# A minibinder for a bacterial 4Fe-4S dicluster domain-containing protein

Target, 4Fe-4S dicluster domain-containing protein: MAKKRIVLTFPPELVDQPIIYRLVKDYDLVLNILRAQVTPKEEGKMVLELEGGKEGINKGLRYLEDIKVDVQPLAKDIKLDEQECTSCGACIAVCSPKALSMNKESWKLEFDRDRCLLCGLCVPACPLGVIQVEFD

Starting binder: PPAVREFVFPEVGGPPPARVRLFPDGSVEVEPDGVRIRFQREEYIPAAAAQAFPPPEAGIEVVRRLRRALQ

Predicted structure:
């Protein structure tokens, strides 16, 4: 038995389909929804923990990829190097939960850990590499 | 650990009935058609109801009934 924590991003056209139900039923997985955020007219995001056989998990992940659900491994932490940040805003553009924002007075990048889903998409978005992800 | 409360909602999503279990740690398990899906917190159920139930309308109805039962 294996466990895997992932972040799913559902395109708007898939947010009302029983994808989670099928994932559990068709691949014999134990599934725990750790967090879920669905915004009208926008992408849906969920943080899942999957438990099952390695083959079942791999087939389930392939199913998600085949139907165009974005899958990212769940990070343990996200760290910013504020000293090297130029406040370019590239990471803000990919942060759909809006955990990253720009302070309008100081022009400093702000990071709201309570909004962050730990998807890690901001890491490759930073042209200077000032955002690092930590995995378990 | 055993559930603190269990609800059985007949006529939701077709036969068999939908089951909802509340646990002491604040987590919730829903069981549409024998398929068990766990939520770390009750507040995540409305966001994921359409994904957890076929059809999606059944999930919306389960959320409605659960809220009424917990009032």
């Amino acid at each position: 038995m294996a466990k895997k924590r992932i972040v799913l991003t559902f395109p708007p056209e898939l947010v009302d389909q029983p994808i989670i139900y099928r994932l559990v039923k068709d691949y014999d997985l134990v599934l725990n929804i750790l967090r879920a955020q669905v915004t009208p007219k926008e992408e849906g995001k969920m943080v899942l923990e999957l438990e099952g056989g390695k083959e079942g998990i791999n087939k389930g992940l392939r199913y998600l990829e085949d139907i165009k659900v974005d899958v990212q491994p769940l990070a343990k932490d996200i760290k910013l190097d504020e000293q090297e940040c130029t406040s370019c805003g590239a990471c803000i553009a990919v942060c759909s939960p809006k955990a990253l924002s720009m302070n309008k007075e100081s022009w400093k990048l702000e990071f709201d850990r309570d909004r962050c889903l730990l998807c890690g998409l901001c890491v490759p978005a930073c042209p200077l590499g000032v955002i690092q992800v930590e995995f378990d | 650990p055993p559930a603190v409360r269990e609800f059985v909602f007949p006529e939701v999503g077709g036969p068999p009935p939908a089951r909802v279990r509340l646990f002491p740690d604040g987590s919730v398990e829903v069981e549409p058609d024998g398929v068990r899906i766990r939520f770390q917190r009750e507040e995540y159920i409305p966001a994921a109801a359409a994904q957890a139930f076929p059809p999606p309308e059944a999930g919306i109805e389960v959320v409605r009934r659960l809220r009424r039962a917990l009032q």

The structures and the outcomes described here are all computed; no affinity has been measured, and the verdicts rest on predicted interface scores.

1. The first mutant carries four replacements in the binder: Pro32 to Ala on strand 3, Ala50 to Pro and Gln51 to Asn on helix 1, and Pro56 to Ala on helix 2. It strongly underperforms the parent, here the starting design, in silico. In the parent, Gln51 packs against the target's Phe10, Ile20 and Met46, and its side chain hydrogen-bonds to the backbone of Leu14, Val15 and Gln17. Pro32 rests on the target's Tyr21, Ala50 on Asp16, and Pro56 only grazes Asp16. The mutant's complex is not modelled with confidence, so its new contacts cannot be read. Asn is shorter than Gln and may not reach as far, but the four replacements cannot be separated. The parent stays.

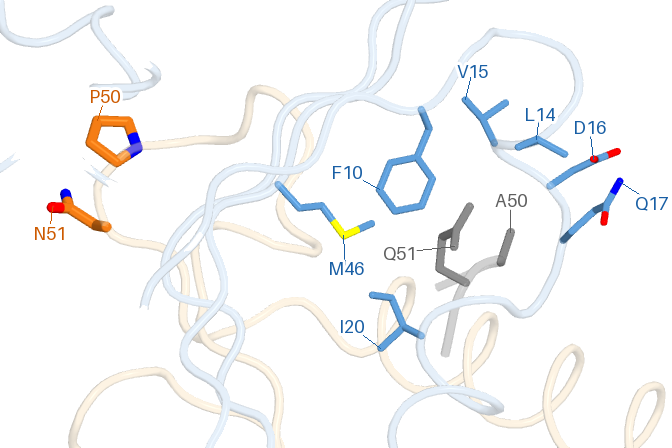
Gln51 to Asn and Ala50 to Pro, laid onto the earlier design's pose, with old side chains in gray, new ones in orange and the target's Phe10, Leu14, Val15, Asp16, Gln17, Ile20 and Met46 in blue. Here and below, any dashes link polar atoms that lie close in one sampled model; a bond that most other predictions lack is treated as absent in the text.

2. The next mutant has a single replacement, Phe53 to His, in the loop that follows helix 1. It is a far poorer predicted binder than the parent. Phe53 makes only marginal contact with the target's Pro18, and the model of the His version is too uncertain to show what replaces it. So large a loss is not explained by the interface contacts. One inference is that the apolar Phe matters more to the binder's own fold than to the target, a role the more polar His would fill less well. The parent is unchanged.

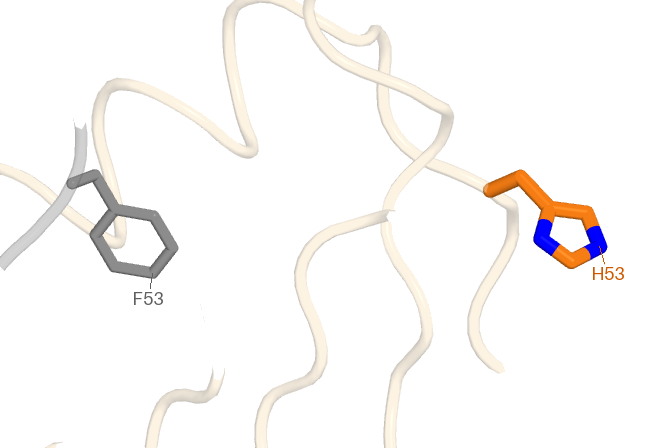
Phe53 to His, laid onto the earlier design's pose, with no target residue close enough to be drawn.

3. This mutant combines Ile37 to Val on strand 4, Ala50 to Lys on helix 1, Pro54 to Asp in the following loop and Pro56 to Ala on helix 2. The score gives it a large predicted loss. In the parent, Ile37 packs on the target's Ile20 and Ile33, Ala50 on Asp16, and Pro54 on Pro18 and Tyr21, while Pro56 touches Asp16 only lightly. None of the new contacts can be trusted, because the complex has no reliable model. A charged Asp is probably a poor substitute for Pro54 against Pro18 and Tyr21, though no single replacement can be blamed. The parent is retained.

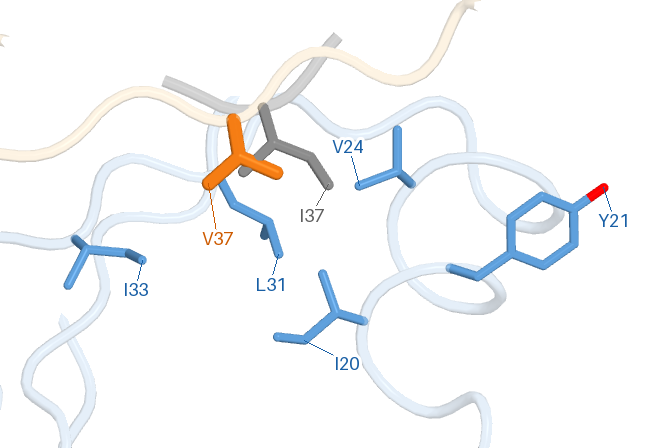
Ile37 to Val, with the target's Ile20, Tyr21, Val24, Leu31 and Ile33.

4. Here Ile37 and Phe39 on strand 4 both become Val, while on helix 1 Tyr44 becomes Met and Ala47 becomes Lys. The mutant is expected to reduce affinity greatly. The parent's Ile37 sits on the target's Ile20 and Ile33, Phe39 also covers Ile33, Tyr44 lies across Leu34, Arg35 and Ala36, and Ala47 meets Ala36. Once again the predicted complex is too uncertain to reveal the new arrangement. A long, charged Lys may suit the space beside Ala36 less well than a small Ala, but the other three replacements could contribute just as much. The design carried forward is still the starting one.

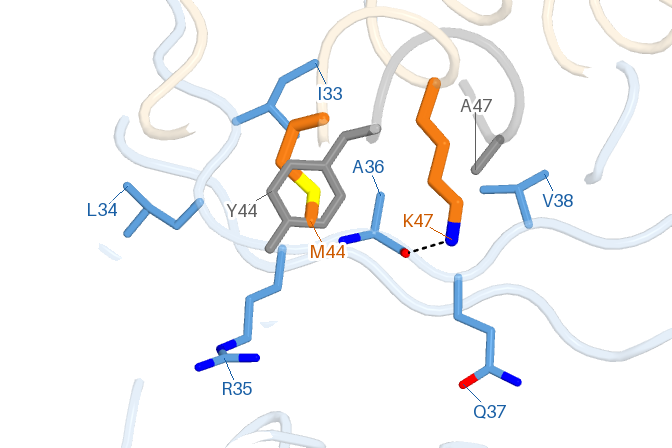
Tyr44 to Met and Ala47 to Lys, with the target's Ile33, Leu34, Arg35, Ala36, Gln37 and Val38.

5. Gln51 to Trp, in helix 1, is the only replacement in this mutant. It is inferior to the parent by the score, a plain loss rather than a large one. Trp51 keeps packing on the target's Phe10, Ile20 and Met46 and adds Val15 and Val38. Its side chain still hydrogen-bonds to the backbone of Leu14 and Val15, but the bond to Gln17 disappears. Elsewhere, the binder's Pro32 loses its contact with Tyr21 and Ala50 loses Asp16. The bulk of Trp may cost more in these neighbouring contacts than its extra packing returns. The parent keeps its Gln.

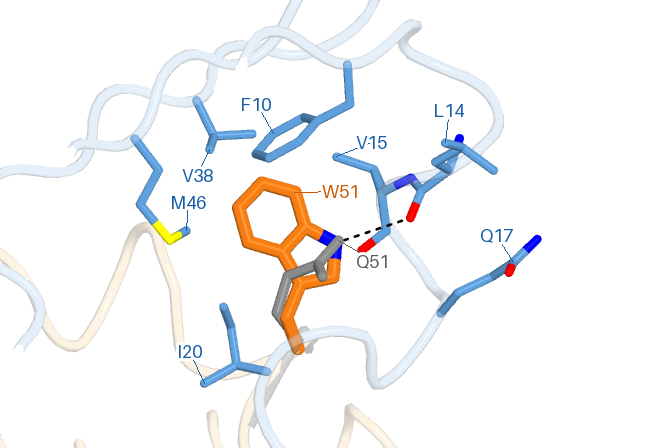
Gln51 to Trp, with the target's Phe10, Leu14, Val15, Gln17, Ile20, Val38 and Met46.

6. The same helix 1 position is tested with Gln51 to Leu, again alone. This mutant outperforms the parent in silico and becomes the new parent. Leu51 gives up the side-chain hydrogen bonds to the backbone of the target's Leu14, Val15 and Gln17, along with the contact to Met46. It keeps Phe10 and Ile20 and gains packing on Val15, Ile19 and Val38. Around it, Ile37 exchanges Ile20 for Val24, Pro32 leaves Tyr21, and Gln40 loses a backbone hydrogen bond to Asn32. A likely reason for the gain is that a mid-sized apolar side chain suits this largely apolar patch without the bulk of Trp.

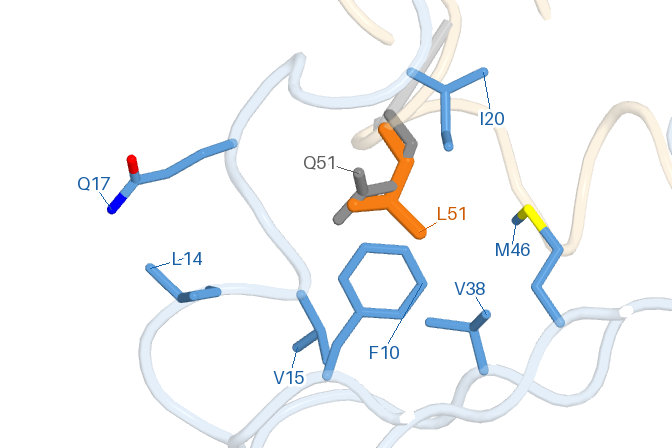
Gln51 to Leu, with the target's Phe10, Leu14, Val15, Gln17, Ile20, Val38 and Met46.

7. Pro56 to Ala, on helix 2, is made on the Leu51 parent. It brings a predicted loss of ordinary size. Pro56 has no steady contact with the target in this parent, whereas Ala56 packs on Asp16. Other contacts also appear: Pro32 and Asp33 both pack on Tyr21, and Ile37 returns to Ile20 while leaving Val24. On contacts alone the mutant looks no weaker, so they do not explain the result. The parent keeps Pro56.

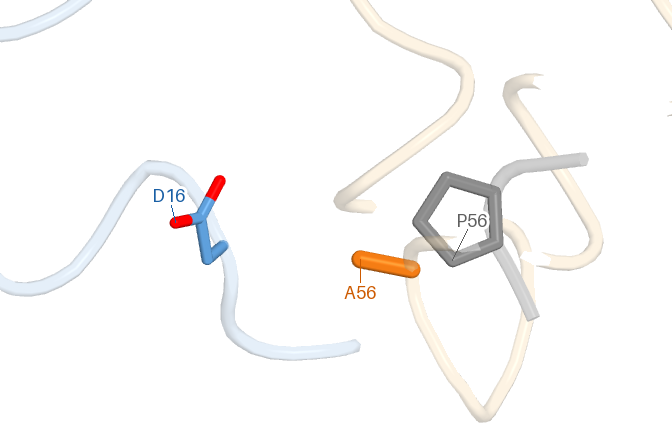
Pro56 to Ala, with the target's Asp16.

8. Gln40 to Glu changes one residue in the loop after strand 4. The mutant is far inferior to the parent by the score. Yet the contacts hardly move: Glu40 still hydrogen-bonds to the target's Asn32, pairs backbone to backbone with Ile33 and packs on Leu34, and it even regains a backbone hydrogen bond to Asn32. Ile37 shifts from Val24 back to Ile20. What does change is charge, since Gln is neutral and Glu is normally negative. An unbalanced charge at this spot is a plausible cause, though the contacts do not prove it. Gln40 stays in the parent.

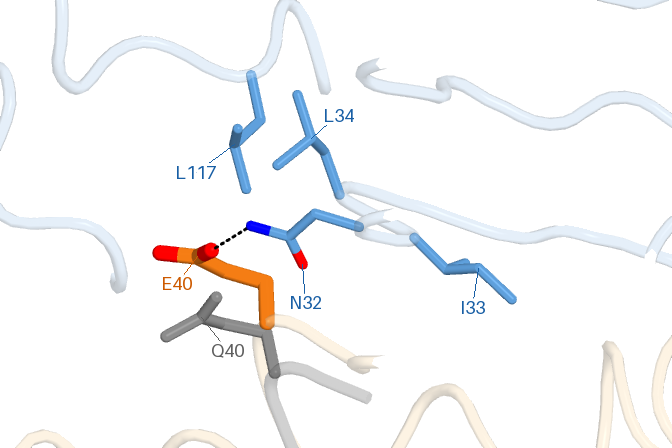
Gln40 to Glu, with the target's Asn32, Ile33, Leu34 and Leu117.

9. In helix 1, Ala52 to Leu is the sole replacement. The mutant is a poorer predicted binder than the parent. The larger side chain wins nothing directly: like Ala52, Leu52 only brushes the target's Ile20 and Tyr21. Meanwhile Leu51 loses its packing on Ile19 and Val38, and Ile37 moves from Val24 to Ile20. Asp33 gains Tyr21 and Ala47 gains Ala36, without rescuing the score. The added size at position 52 probably disturbs the neighbouring Leu51. The parent is kept.

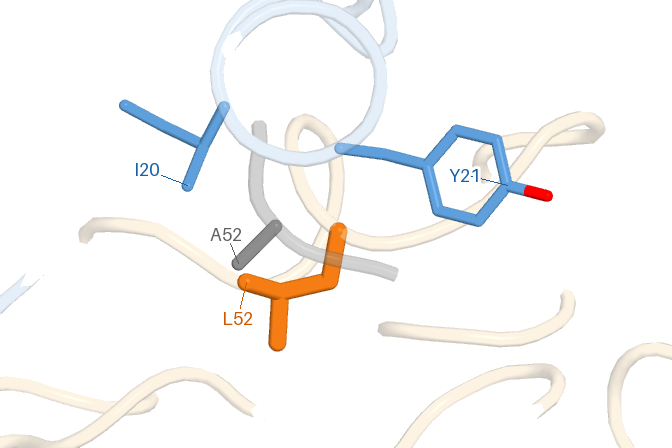
Ala52 to Leu, with the target's Ile20 and Tyr21.

10. Three replacements come together here: Pro32 to Gln on strand 3, Tyr44 to Asp on helix 1 and Ile60 to Arg on helix 2. The mutant is superior to the parent by the score, and all three pass into the new parent. Asp44 loses Tyr44's packing on the target's Leu34 but keeps Arg35 and Ala36, and its side chain hydrogen-bonds to the backbone of Ala36. Gln32 merely skims Tyr21, and Arg60 reaches nothing steadily. The binder's Arg41 now packs on the target's Arg35 despite their like charges, and Leu51 regains Met46. The negative charge of Asp44 near Arg35 may help, but the gain belongs to the set.

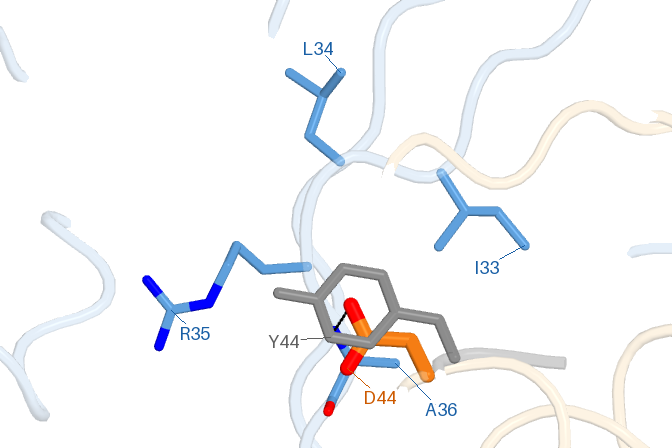
Tyr44 to Asp, with the target's Ile33, Leu34, Arg35 and Ala36.

11. This mutant joins Phe39 to Leu on strand 4, Gln40 to Met in the next loop, Ala47 to Arg on helix 1 and Pro54 to Ala in the loop after it. It underperforms the parent in silico. Leu39 still covers the target's Ile33, and Ala54 still meets Pro18 and Tyr21. Met40 retains its backbone pairing with Ile33 and its packing on Leu34, but the hydrogen bond to Asn32 is gone. Arg47 packs on Ala36, and Pro56 gains Asp16 and Pro18, while Leu51 loses one backbone bond to Ile19. The loss of Gln40's polar group opposite Asn32 is a reasonable suspect, not an isolated cause. None of the four is kept.

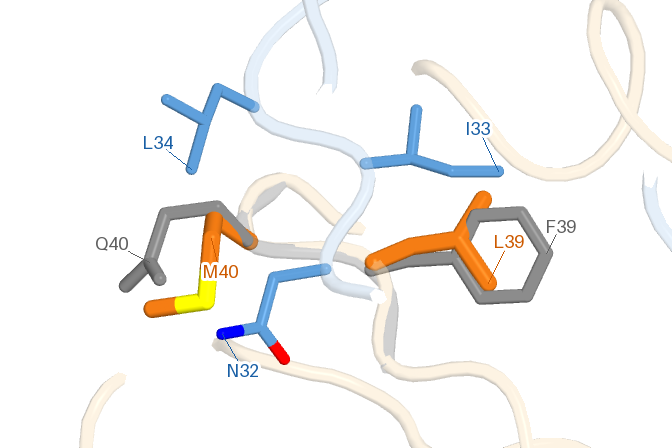
Gln40 to Met and Phe39 to Leu, with the target's Asn32, Ile33 and Leu34.

12. On strand 4, Arg38 becomes Gln and Phe39 becomes Tyr; on helix 1, Ala47 becomes Leu. The combination is expected to reduce affinity by a large margin. Gln38 preserves the backbone pairing with the target's Leu31 and Ile33 and the packing on Asn32, Tyr39 still sits on Ile33, and Leu47 gains Ala36. The visible costs are modest: Ile37 trades Val24 for Ile20, and Leu51 loses Met46. These contacts do not account for the size of the drop. The parent stands.

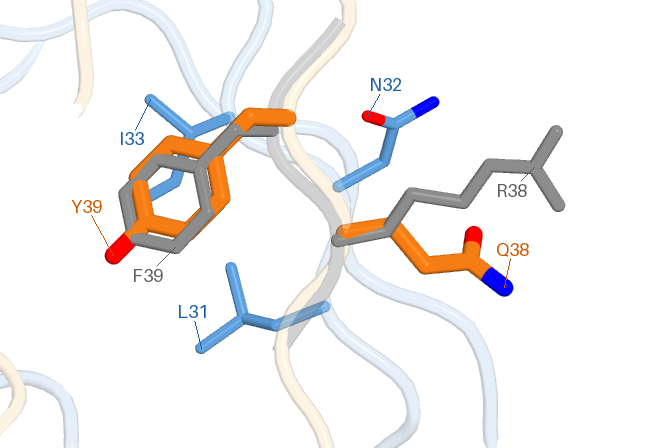
Arg38 to Gln and Phe39 to Tyr, with the target's Leu31, Asn32 and Ile33.

13. The replacements are Arg38 to Lys and Phe39 to Ser on strand 4, Ala48 to Ser on helix 1, and Pro56 to Lys on helix 2. Together they produce a large predicted loss. In the parent, Arg38 pairs through its backbone with the target's Leu31 and Ile33 and packs on Asn32, Phe39 covers Ile33, and Ala48 lightly touches Ala36 and Met46. Pro56 has no steady partner. The mutant's pose is too doubtful for a comparison. Small, polar Ser39 is a likely weak point opposite apolar Ile33, but it is not tested separately. The parent remains as it was.

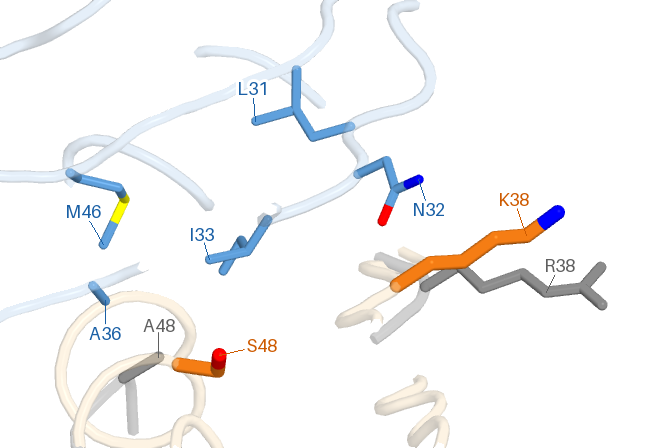
Arg38 to Lys and Ala48 to Ser, with the target's Leu31, Asn32, Ile33, Ala36 and Met46.

14. Asp33 to Gln in the loop before strand 4, Arg38 to Ser on that strand and Pro56 to Tyr on helix 2 make up this mutant. It is a poorer predicted binder than the parent. Asp33 has a hydrogen bond to the target's Tyr21 and a salt bridge with Lys25; Gln33 barely reaches either. Ser38 keeps the backbone pairing with Leu31 and Ile33 and the contact with Asn32, and Tyr56 gains Asp16. Gln40, however, loses its hydrogen bond to Asn32. Removing the negative charge opposite Lys25 fits the loss, although the three replacements are not separated. The parent holds.

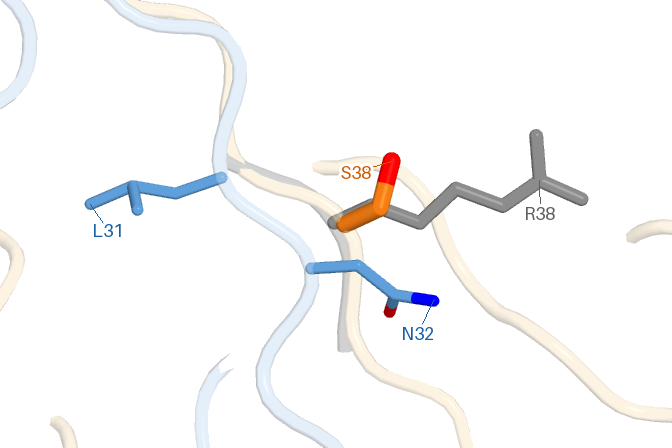
Arg38 to Ser, with the target's Leu31 and Asn32.

15. Gln32 to Leu on strand 3 is combined with Asp44 to Asn and Ala52 to Val on helix 1. The mutant is inferior to the parent by the score. Asn44 still packs on the target's Arg35, but it loses Ala36, and its side-chain hydrogen bond moves to the backbone of Leu34. Leu32 has no steady contact, Val52 gains Ile20, and Ala47 gains Ala36. Asn lacks the negative charge that Asp places near Arg35, which may explain part of the loss. All three positions keep the parent's residues.

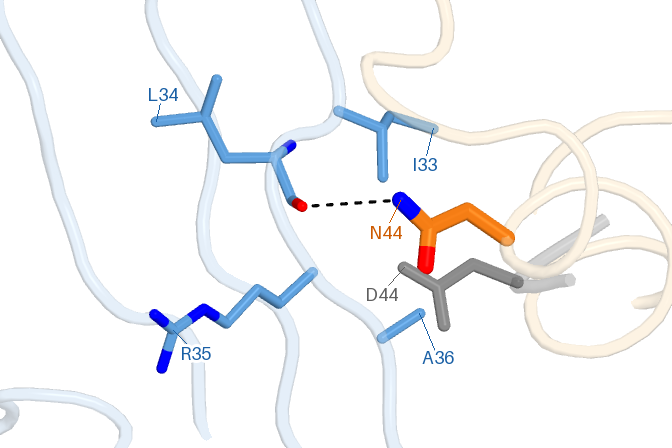
Asp44 to Asn, with the target's Ile33, Leu34, Arg35 and Ala36.

16. Four replacements are made together: Pro24 to Ala in a loop, and Ile45 to Leu, Ala50 to Pro and Leu51 to Gln on helix 1. The mutant outperforms the parent in silico and takes its place. Gln51 gives up packing on the target's Val15, Ile19 and Val38, but its side chain now hydrogen-bonds to the backbone of Leu14, Val15, Gln17, Ile19 and Ile20. Pro50 only grazes Asp16, Gln17 and Pro18, and positions 24 and 45 have no steady contact. Ile37 gains Ile20, Ala47 gains Val38 and Pro56 gains Asp16, while Asp33 loses its hydrogen bond to Tyr21. Gln51's polar reach probably contributes, but the gain is shared by all four.

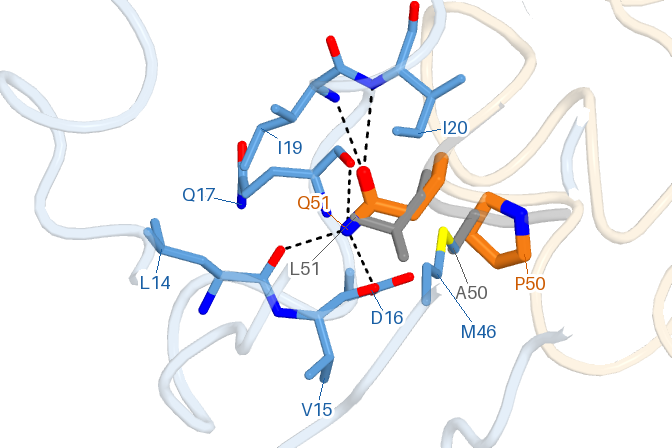
Leu51 to Gln and Ala50 to Pro, with the target's Leu14, Val15, Asp16, Gln17, Ile19, Ile20 and Met46.

17. Val35 to Met on strand 4, Asp44 to Trp and Ala47 to Tyr on helix 1, and Phe53 to Trp in the following loop are combined. The result is a large predicted loss. Met35 keeps the target's Tyr21 and Val24 but drops Lys25. Trp44 still packs on Arg35 and Ala36, without the hydrogen bond to the backbone of Ala36. Tyr47 stays on Val38, and Trp53 only brushes Tyr21. Arg41 also leaves Arg35, and Gln51 loses its bond to the backbone of Gln17. Trp cannot supply Asp44's negative charge, a likely part of the problem. The parent is not replaced.

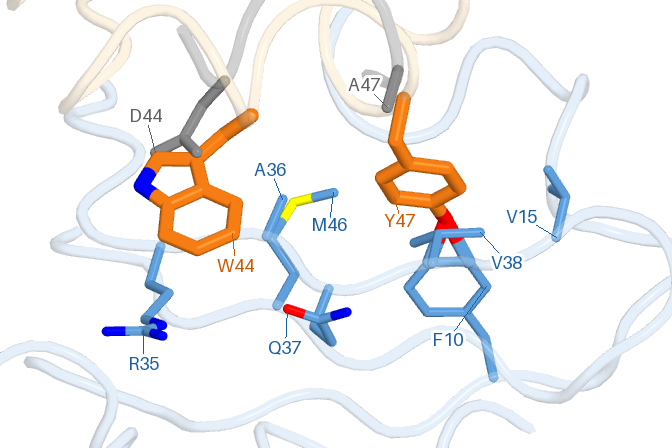
Asp44 to Trp and Ala47 to Tyr, with the target's Phe10, Val15, Arg35, Ala36, Gln37, Val38 and Met46.

The mutant of paragraph 16 is the best of the series, predicted to be a far better binder than the starting design. Its sequence is: PPAVREFVFPEVGGPPPARVRLFADGSVEVEQDGVRIRFQREEDLPAAAPQAFPPPEAGREVVRRLRRALQ

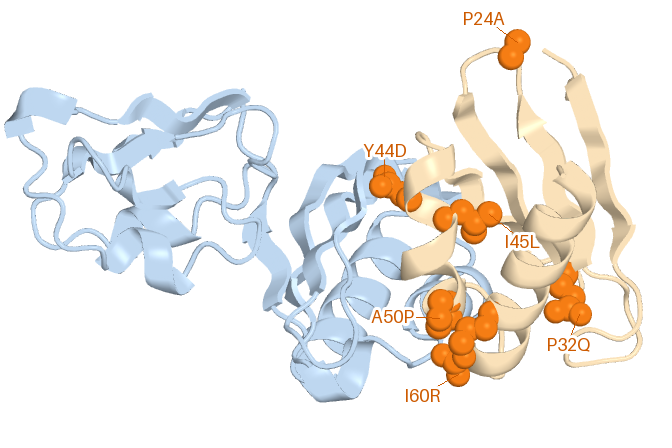
The whole final complex, with the target in pale blue, the binder in pale orange and the side chains that differ from the start as orange spheres.

The predictions favor a binder whose strand 4 runs along the target's residues 31 to 34, with backbone pairing from Arg38 and Gln40. Val35, Ile37 and Phe39 supply apolar cover for Tyr21, Val24, Ile20 and Ile33; every replacement tried there sits in a losing combination, so their separate weights are unknown. Position 40 favors a neutral, polar Gln facing Asn32: Glu alone is strongly disfavored, and Met loses within a group. At position 51, Leu alone beats the original Gln, yet Gln returns in the best design alongside other changes. Either can serve, while Trp alone is disfavored and Asn fails only in company.

Near Arg35, Asp44 appears in the best design, and Asn and Trp both lose in combinations. Small Ala is favored at position 52, where Leu alone loses, and more tentatively at 47, where every larger residue loses in a group. Phe53 and Pro56 are worth keeping, since His and Ala respectively lose on their own, even though the contacts do not show why. Asp33 opposite Lys25 is a weaker recommendation, because its contacts are absent from the final model. Arg60, which forms a salt bridge with the target's Asp16 there, is promising but was never tested alone. Above all, the predictions advise against unbalanced charge at position 40 and extra bulk along helix 1.